Student: The target is a response regulator receiver domain protein from Streptomyces, possibly just one domain of it: MHDVLLVEDDDVIRTATSLGLADHGYRVTAAADGLEGLRLFRESAPDIALLDVMLPGLDGVSLAGRIRAESGVPVLLMSARSDPVDVVLGLEAGADDYVTKPYDVGVLVARVRALC

The starting minibinder is: DREEEEEIRKVKELIERLYERIAKDMEKLYRPPDGDGEEKEIIIAYIGWYMQLMPLIIRYLARIMERAAERRQ

The two are predicted to dock like this:
């Protein structure tokens, strides 16, 4: 079983995505902001981190950089289509892949499986 | 127990908020666009996304309600 950290401030998307991942056998730990996400990353030592780019507090690009500085754990960014510059910055900060919102949960699961 | 019933209530509220988002986004489609058709395509894409997410949440609600009913037997 793989542990997934999901950092997403929208409670509907966070809940639905967590449920979709759990249906595919992942154990999901979820955070609503970047600082909580960093804390839970350190506490839970997940196998992969899924980070929304636009997060309150510590944004997803900065969070990806913080995680990369401490770990080789795969990082996948979840990005709005209207923000391609943040994707480039996130990949340069150390993210391994990205998915564009709106995303298909099945596609997200496939990308998670590929990185795990 | 109380944790299960609170979880049921929270999930019902999420479903209601998702319904409200869909309705609000559909209402935006009836307005004259400030920009061009790209804005409407983004709105349509998000409505579709919410509709895809709804069954995931509803199936979860059904499972926790079923478990709660079984424990009361």
């Amino acid at each position: 079983m793989h542990d997934v950290l999901l950092v997403e401030d929208d409670d509907v998307i966070r809940t639905a995505t967590s449920l979709g991942l759990a249906d595919h056998g992942y154990r999901v730990t979820a955070a609503a902001d970047g600082l909580e996400g960093l804390r839970l990353f350190r506490e839970s030592a997940p196998d992969i981190a899924l980070l929304d780019v636009m997060l309150p507090g510590l944004d997803g690009v900065s969070l990806a950089g913080r995680i990369r500085a401490e770990s080789g754990v795969p990082v996948l960014l979840m990005s709005a289509r209207s923000d391609p510059v943040d994707v480039v910055l996130g990949l340069e900060a150390g993210a391994d892949d990205y998915v564009t919102k709106p995303y298909d949960v099945g596609v997200l699961v496939a990308r998670v499986r590929a990185l795990c | 127990d109380r944790e299960e019933e609170e979880e049921i209530r929270k999930v019902k509220e999420l479903i209601e908020r998702l319904y409200e988002r869909i309705a609000k986004d559909m209402e935006k489609l009836y307005r004259p666009p400030d920009g061009d058709g790209e804005e409407k395509e983004i709105i349509i894409a998000y409505i579709g996304w919410y509709m895809q997410l709804m069954p995931l949440i509803i199936r979860y609600l059904a499972r926790i309600m079923e478990r709660a009913a079984e424990r009361r037997q």

All structures and binding outcomes here come from computation, not experiment.

How does the binder fare with L56I/Y60F?

Tutor: It comes out about level in the prediction, so the starting design remains the running best. Both swaps lie in the binder's second helix. L56 only grazes the target, whereas I56 rests against target L19 and V105. Binder position 60 meets target L19 with or without its hydroxyl.

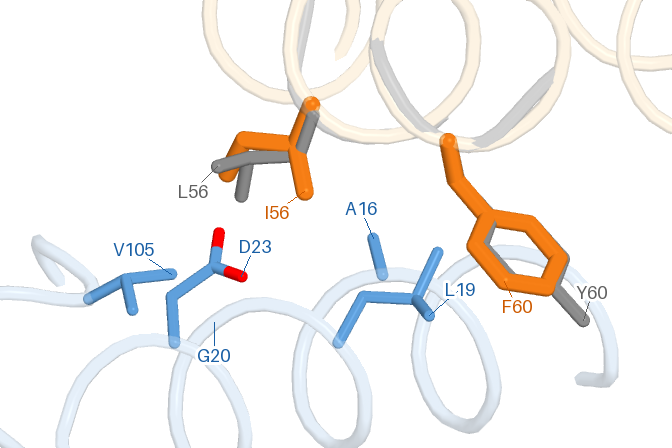
L56I/Y60F near target L19 and V105, with old side chains gray, new ones orange and target residues blue. In every panel, a dashed line is a polar contact in that particular model; the text counts only contacts that most of the models share.

Student: What about L56I/I57V?

Tutor: This pair is expected to enhance affinity and becomes the running best. I56 turns a glancing contact into packing against target L19, G20 and V105, while the smaller V57 still meets target A16. Binder Y50 also gains target I13. The branched side chains may fit this nonpolar patch better together, though neither swap is tested alone.

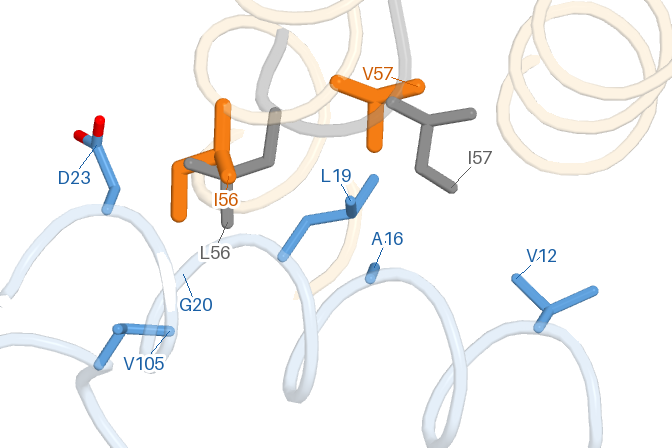
L56I/I57V beside target A16, L19, G20 and V105.

Student: With I56 and V57 carried forward, what does W49L/L53K do?

Tutor: It comes out far behind in the prediction. L49 keeps tryptophan's neighbors, target I13, K101, P102 and Y103, but cannot make its hydrogen bond to the Y103 backbone. K53 hydrogen-bonds to target T17, yet brings a charge beside the target's nonpolar I13 and A16, which may be costly.

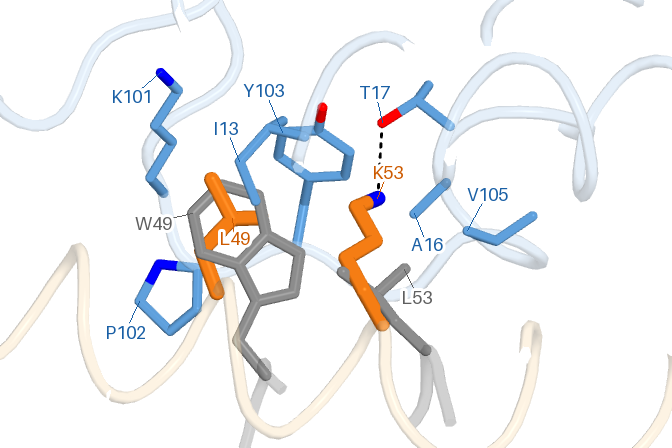
W49L/L53K with target I13, A16, T17 and K101 to Y103.

Student: And Q52Y/I56L?

Tutor: That candidate is expected to reduce affinity sharply. Binder Q52 hydrogen-bonds to the backbone of target Y103 and V105; tyrosine loses those bonds and merely lies against target D104. L56 keeps target V105 but lets go of L19 and G20. Both losses plausibly contribute.

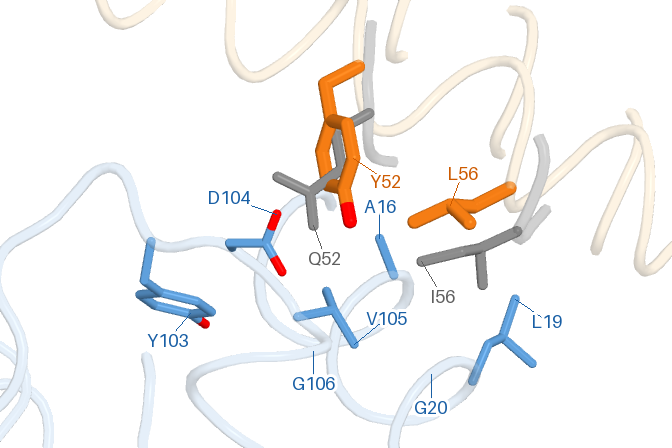
Q52Y/I56L among target L19, G20 and Y103 to V105.

Student: How does Y50D/I56K compare?

Tutor: It is far inferior by the score. Binder Y50 normally covers target I13, and I56 covers target L19, G20 and V105. Charges probably suit those surfaces poorly, since burying them means stripping away water. The candidate cannot be placed reliably on the target, so its new contacts are unknown.

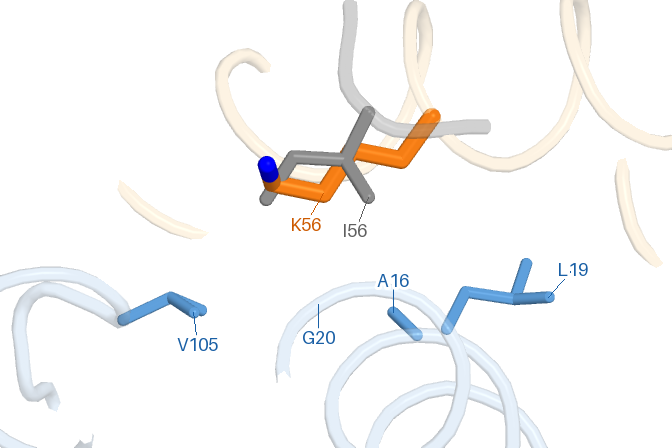
I56K with target A16, L19, G20 and V105.

Student: What happens with R21H/Y50V?

Tutor: These swaps are expected to hurt badly. R21, in the binder's first helix, forms a salt bridge with target D10 and leans on V12. Histidine is shorter and mostly neutral, and valine may not reach target I13 as Y50 does. That is inference only, because no dependable bound arrangement emerges.

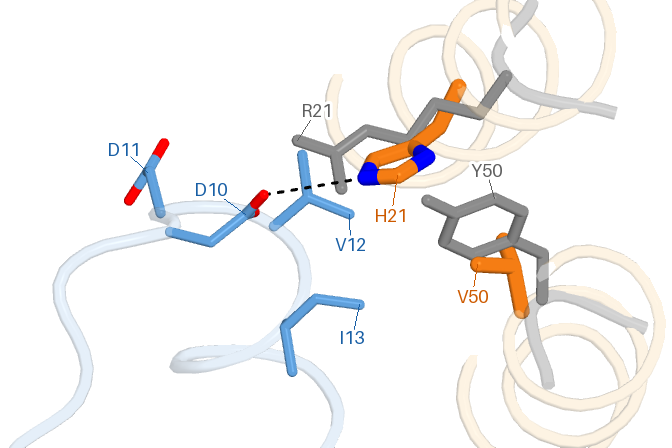
R21H/Y50V near target D10, D11, V12 and I13.

Student: What about I42K/Y46E, earlier in the second helix?

Tutor: It comes out behind in the prediction. Binder I42 just brushes target R81, while Y46 lies against P102 in a target loop. Neither replacement holds a lasting contact. Aromatic rings pack well on proline, so losing that pairing is a plausible cost.

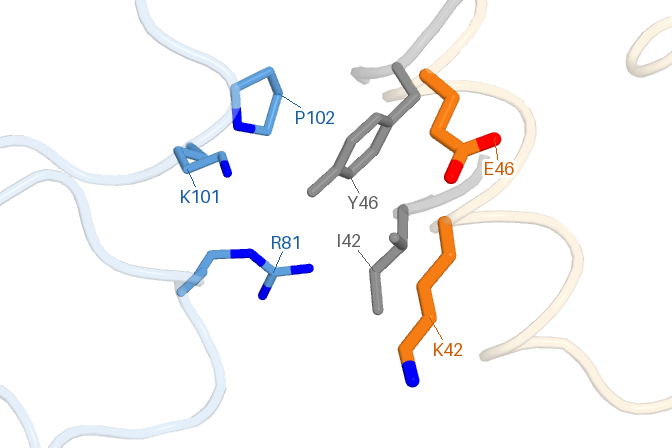
I42K/Y46E beside target R81, K101 and P102.

Student: And A45D/Y46D?

Tutor: This candidate is inferior by the score. Binder A45 and Y46 both touch target P102. Afterward, D45 forms a salt bridge with target R81, and D46 has no stable partner. The new charge pair apparently cannot make up for the packing around the proline.

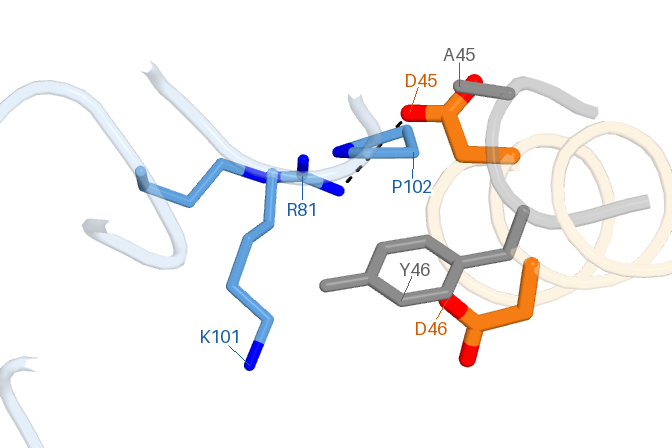
A45D/Y46D with target R81, K101 and P102.

Student: Where does R21E/W49Y land?

Tutor: Far behind in the prediction. E21 loses arginine's contacts with target D10 and V12, and its negative charge may be repelled by D10. Y49 still meets target I13, P102 and Y103, but lacks tryptophan's backbone hydrogen bond and its contact with target K101. The two effects cannot be separated here.

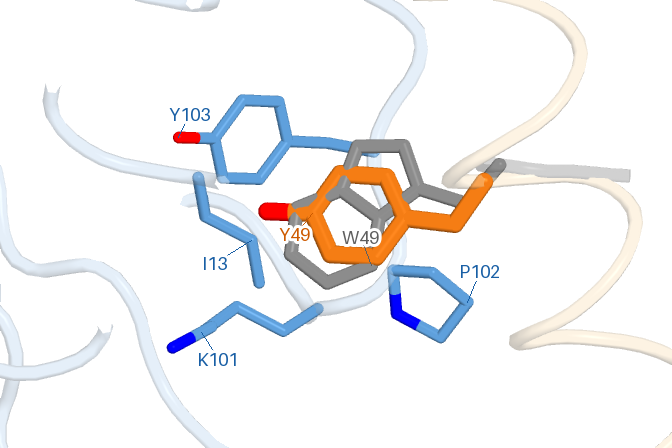
W49Y against target I13, K101, P102 and Y103.

Student: What does E16A/W49M do?

Tutor: Predicted affinity is essentially unchanged, and the swaps are not kept. Binder position 16 has no persistent target contact either way. M49 retains target I13, P102 and Y103 while giving up K101 and the backbone hydrogen bond. That suggests the bond is dispensable when a flexible, nonpolar side chain fills the site.

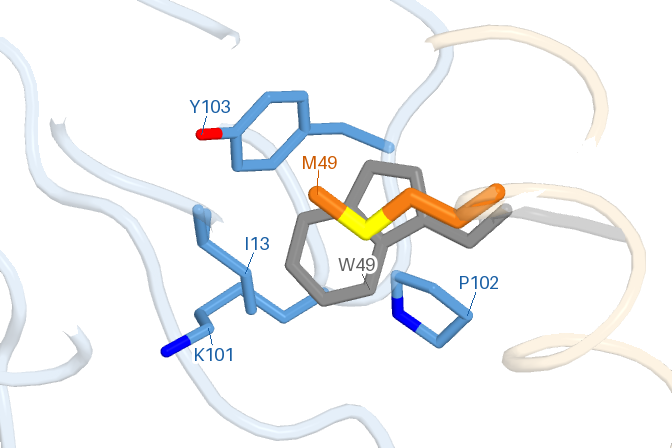
W49M beside target I13, K101, P102 and Y103.

Student: How about R17V/Y60V?

Tutor: The pair is expected to reduce affinity. Binder R17 makes a salt bridge with target D11 and lies along V12; valine loses the bridge and hardly reaches V12. V60 keeps target L19 and adds D23, but binder I56 slips off L19. Lost charge pairing and looser packing could both matter.

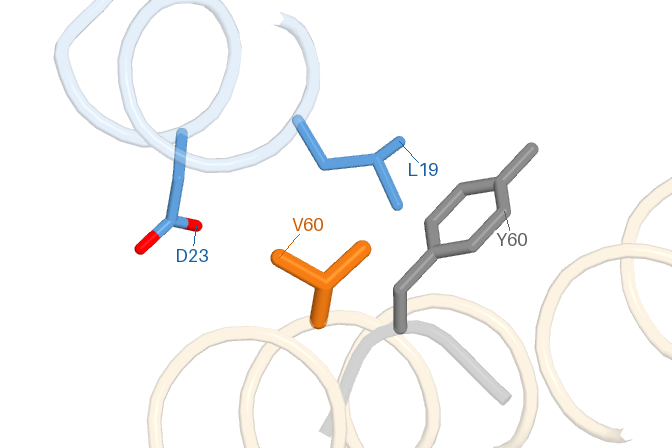
Y60V near target L19 and D23.

Student: What comes of L18Y/I56M?

Tutor: By the score, it is inferior. Y18 touches target V12 as leucine does, but binder R17 and R21 lose their hold on V12, perhaps crowded by the ring. M56 trades target G20 for A16 while keeping L19 and V105. A new hydrogen bond from binder Y50 to target D10 does not rescue the candidate.

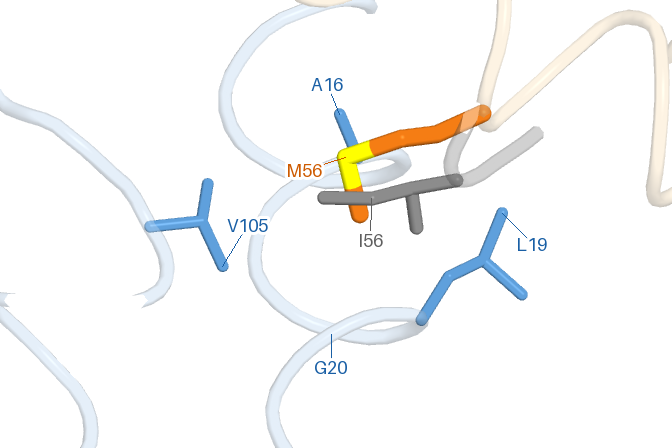
I56M among target A16, L19, G20 and V105.

Student: And L14F/Y60T?

Tutor: It is expected to hurt considerably. F14 adds target A16 to leucine's contacts with V12 and T15, while binder R17 and L18 come away from V12. T60, like tyrosine, meets target L19. Extra bulk may unsettle the first helix, though the smaller threonine could share the blame.

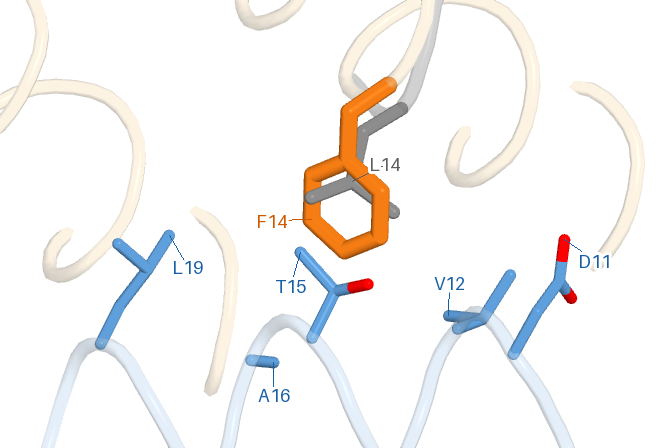
L14F with target V12, T15 and A16.

Student: How does E41A/Y46W fare?

Tutor: The prediction puts it far behind. Binder position 41 has no regular target partner before or after. W46 keeps target P102 and adds K101, and binder R59 gains a salt bridge with target D23. These contacts do not explain the drop.

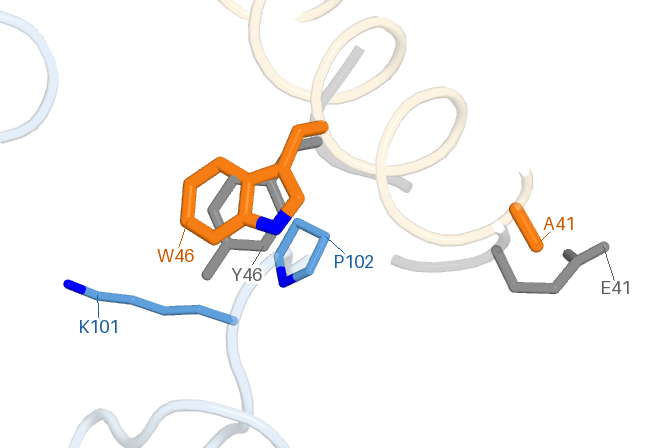
E41A/Y46W with target K101 and P102.

Student: What about L53M/V57L?

Tutor: It comes out ahead in the prediction and becomes the running best. Both binder positions already touch target A16; M53 now extends to target I13 as well, while L57 stays on A16. Binder Y50 gives up I13, so the flexible methionine may be taking over that surface. The credit belongs to the pair.

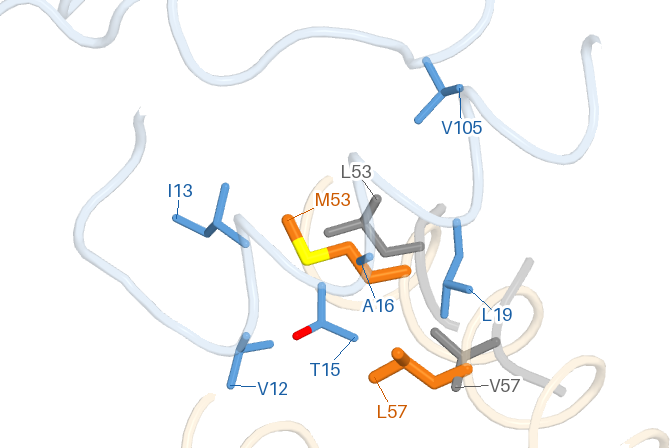
L53M/V57L near target I13, A16 and V105.

Student: Building on M53, I56 and L57, what does L14R/A45V do?

Tutor: It is expected to reduce affinity greatly. R14 makes a salt bridge with target D11 and a hydrogen bond to T15, but abandons leucine's packing on target V12. V45 meets target P102 just as alanine does. Nonpolar cover for V12 may be worth more than the polar gains, although valine's bulk and weaker helix preference could also count.

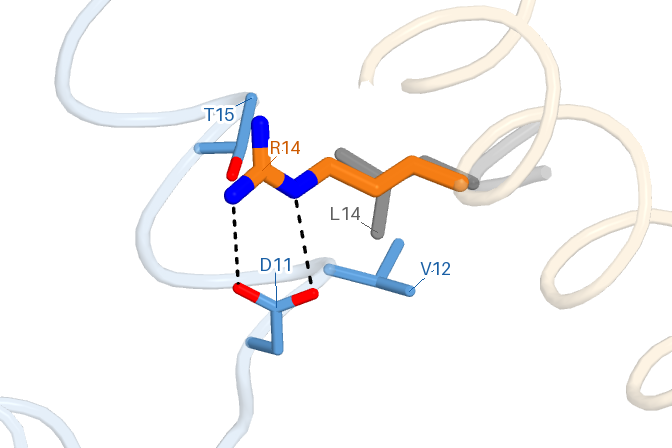
L14R beside target D11, V12 and T15.

Student: And K10R/W49M?

Tutor: This candidate is superior by the score and takes over as the running best. Binder K10 has no consistent contact, whereas R10 hydrogen-bonds to target T15. M49 again keeps target I13, P102 and Y103, while binder Y46 picks up target K101 and M53 reaches target V105. Since E16A/W49M comes out level, R10 may supply the gain, but the binder's positions 53 and 57 also differ now.

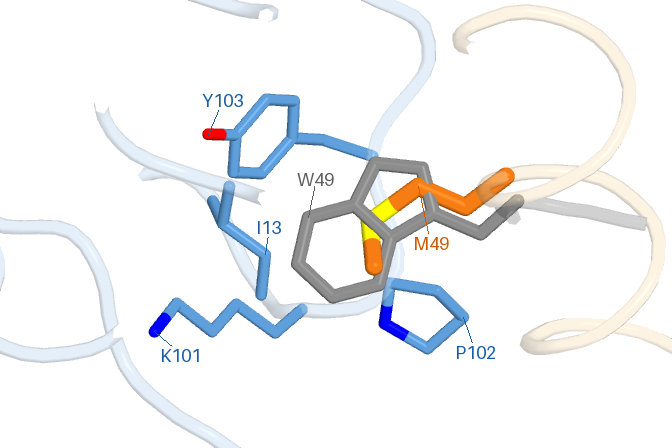
W49M among target I13, K101, P102 and Y103.

Student: With R10 and M49 in place, how does L57S/R63M compare?

Tutor: It is expected to hurt and is not carried forward. Small, polar S57 only skims target A16, where leucine packs. M63 loses arginine's salt bridge with target D23 and finds nothing in its place. Either loss could loosen this end of the second helix.

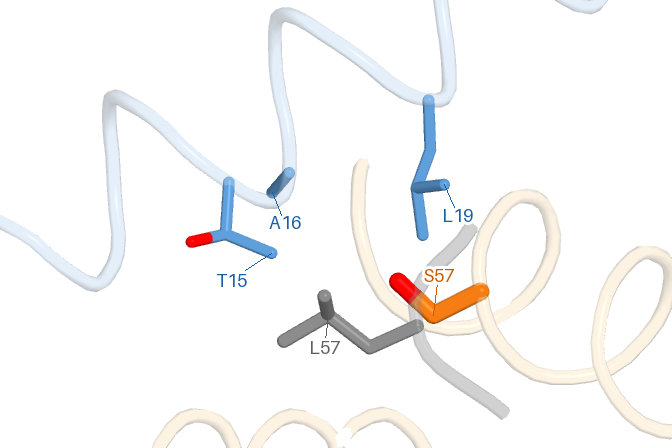
L57S near target T15, A16 and L19.

Student: Which design is best overall?

Tutor: The one carrying K10R/W49M/L53M/L56I/I57L. It comes out far ahead of the start in the prediction, with a confidently modelled interface: DREEEEEIRRVKELIERLYERIAKDMEKLYRPPDGDGEEKEIIIAYIGMYMQMMPILIRYLARIMERAAERRQ

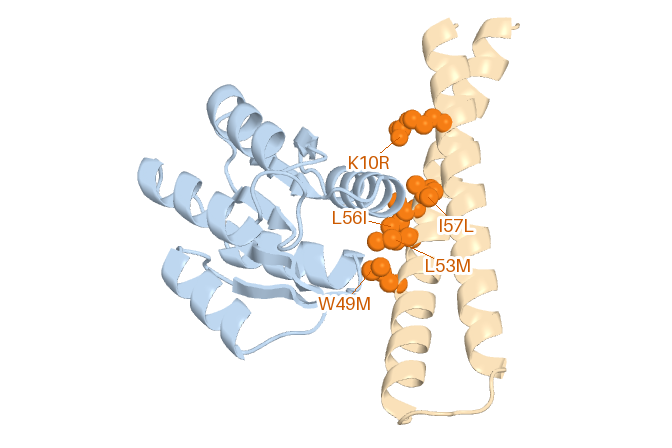
The final complex, with the target pale blue, the binder pale orange and side chains that differ from the start as orange spheres.

Student: So what does this target want from a binder?

Tutor: The predictions favor a nonpolar center with polar partners around it. On the binder's second helix, flexible M49 and M53 cover target I13 and Y103, branched I56 lies over target L19, G20 and V105, and L57 rests on target A16. Small A45 and aromatic Y46 meet target P102, Y60 meets target L19, and Q52 offers an amide to the target's backbone at V105. On the first helix, moderately sized L14 and L18 cover target V12.

At the edges, the predictions favor arginines: binder R17 and R21 for target D11 and D10, binder R59 and R63 for target D23, and binder R10 for a hydrogen bond to target T15.

Because the swaps come in pairs, the warnings for individual positions are inferences. The predictions favor keeping charges out of binder positions 14, 45, 46, 50, 53 and 56, avoiding larger rings at 14, 18, 46 and 52, and not shrinking position 60 to valine or threonine. They also favor keeping the arginines that face the target's aspartates, and not trading nonpolar packing for a new salt bridge.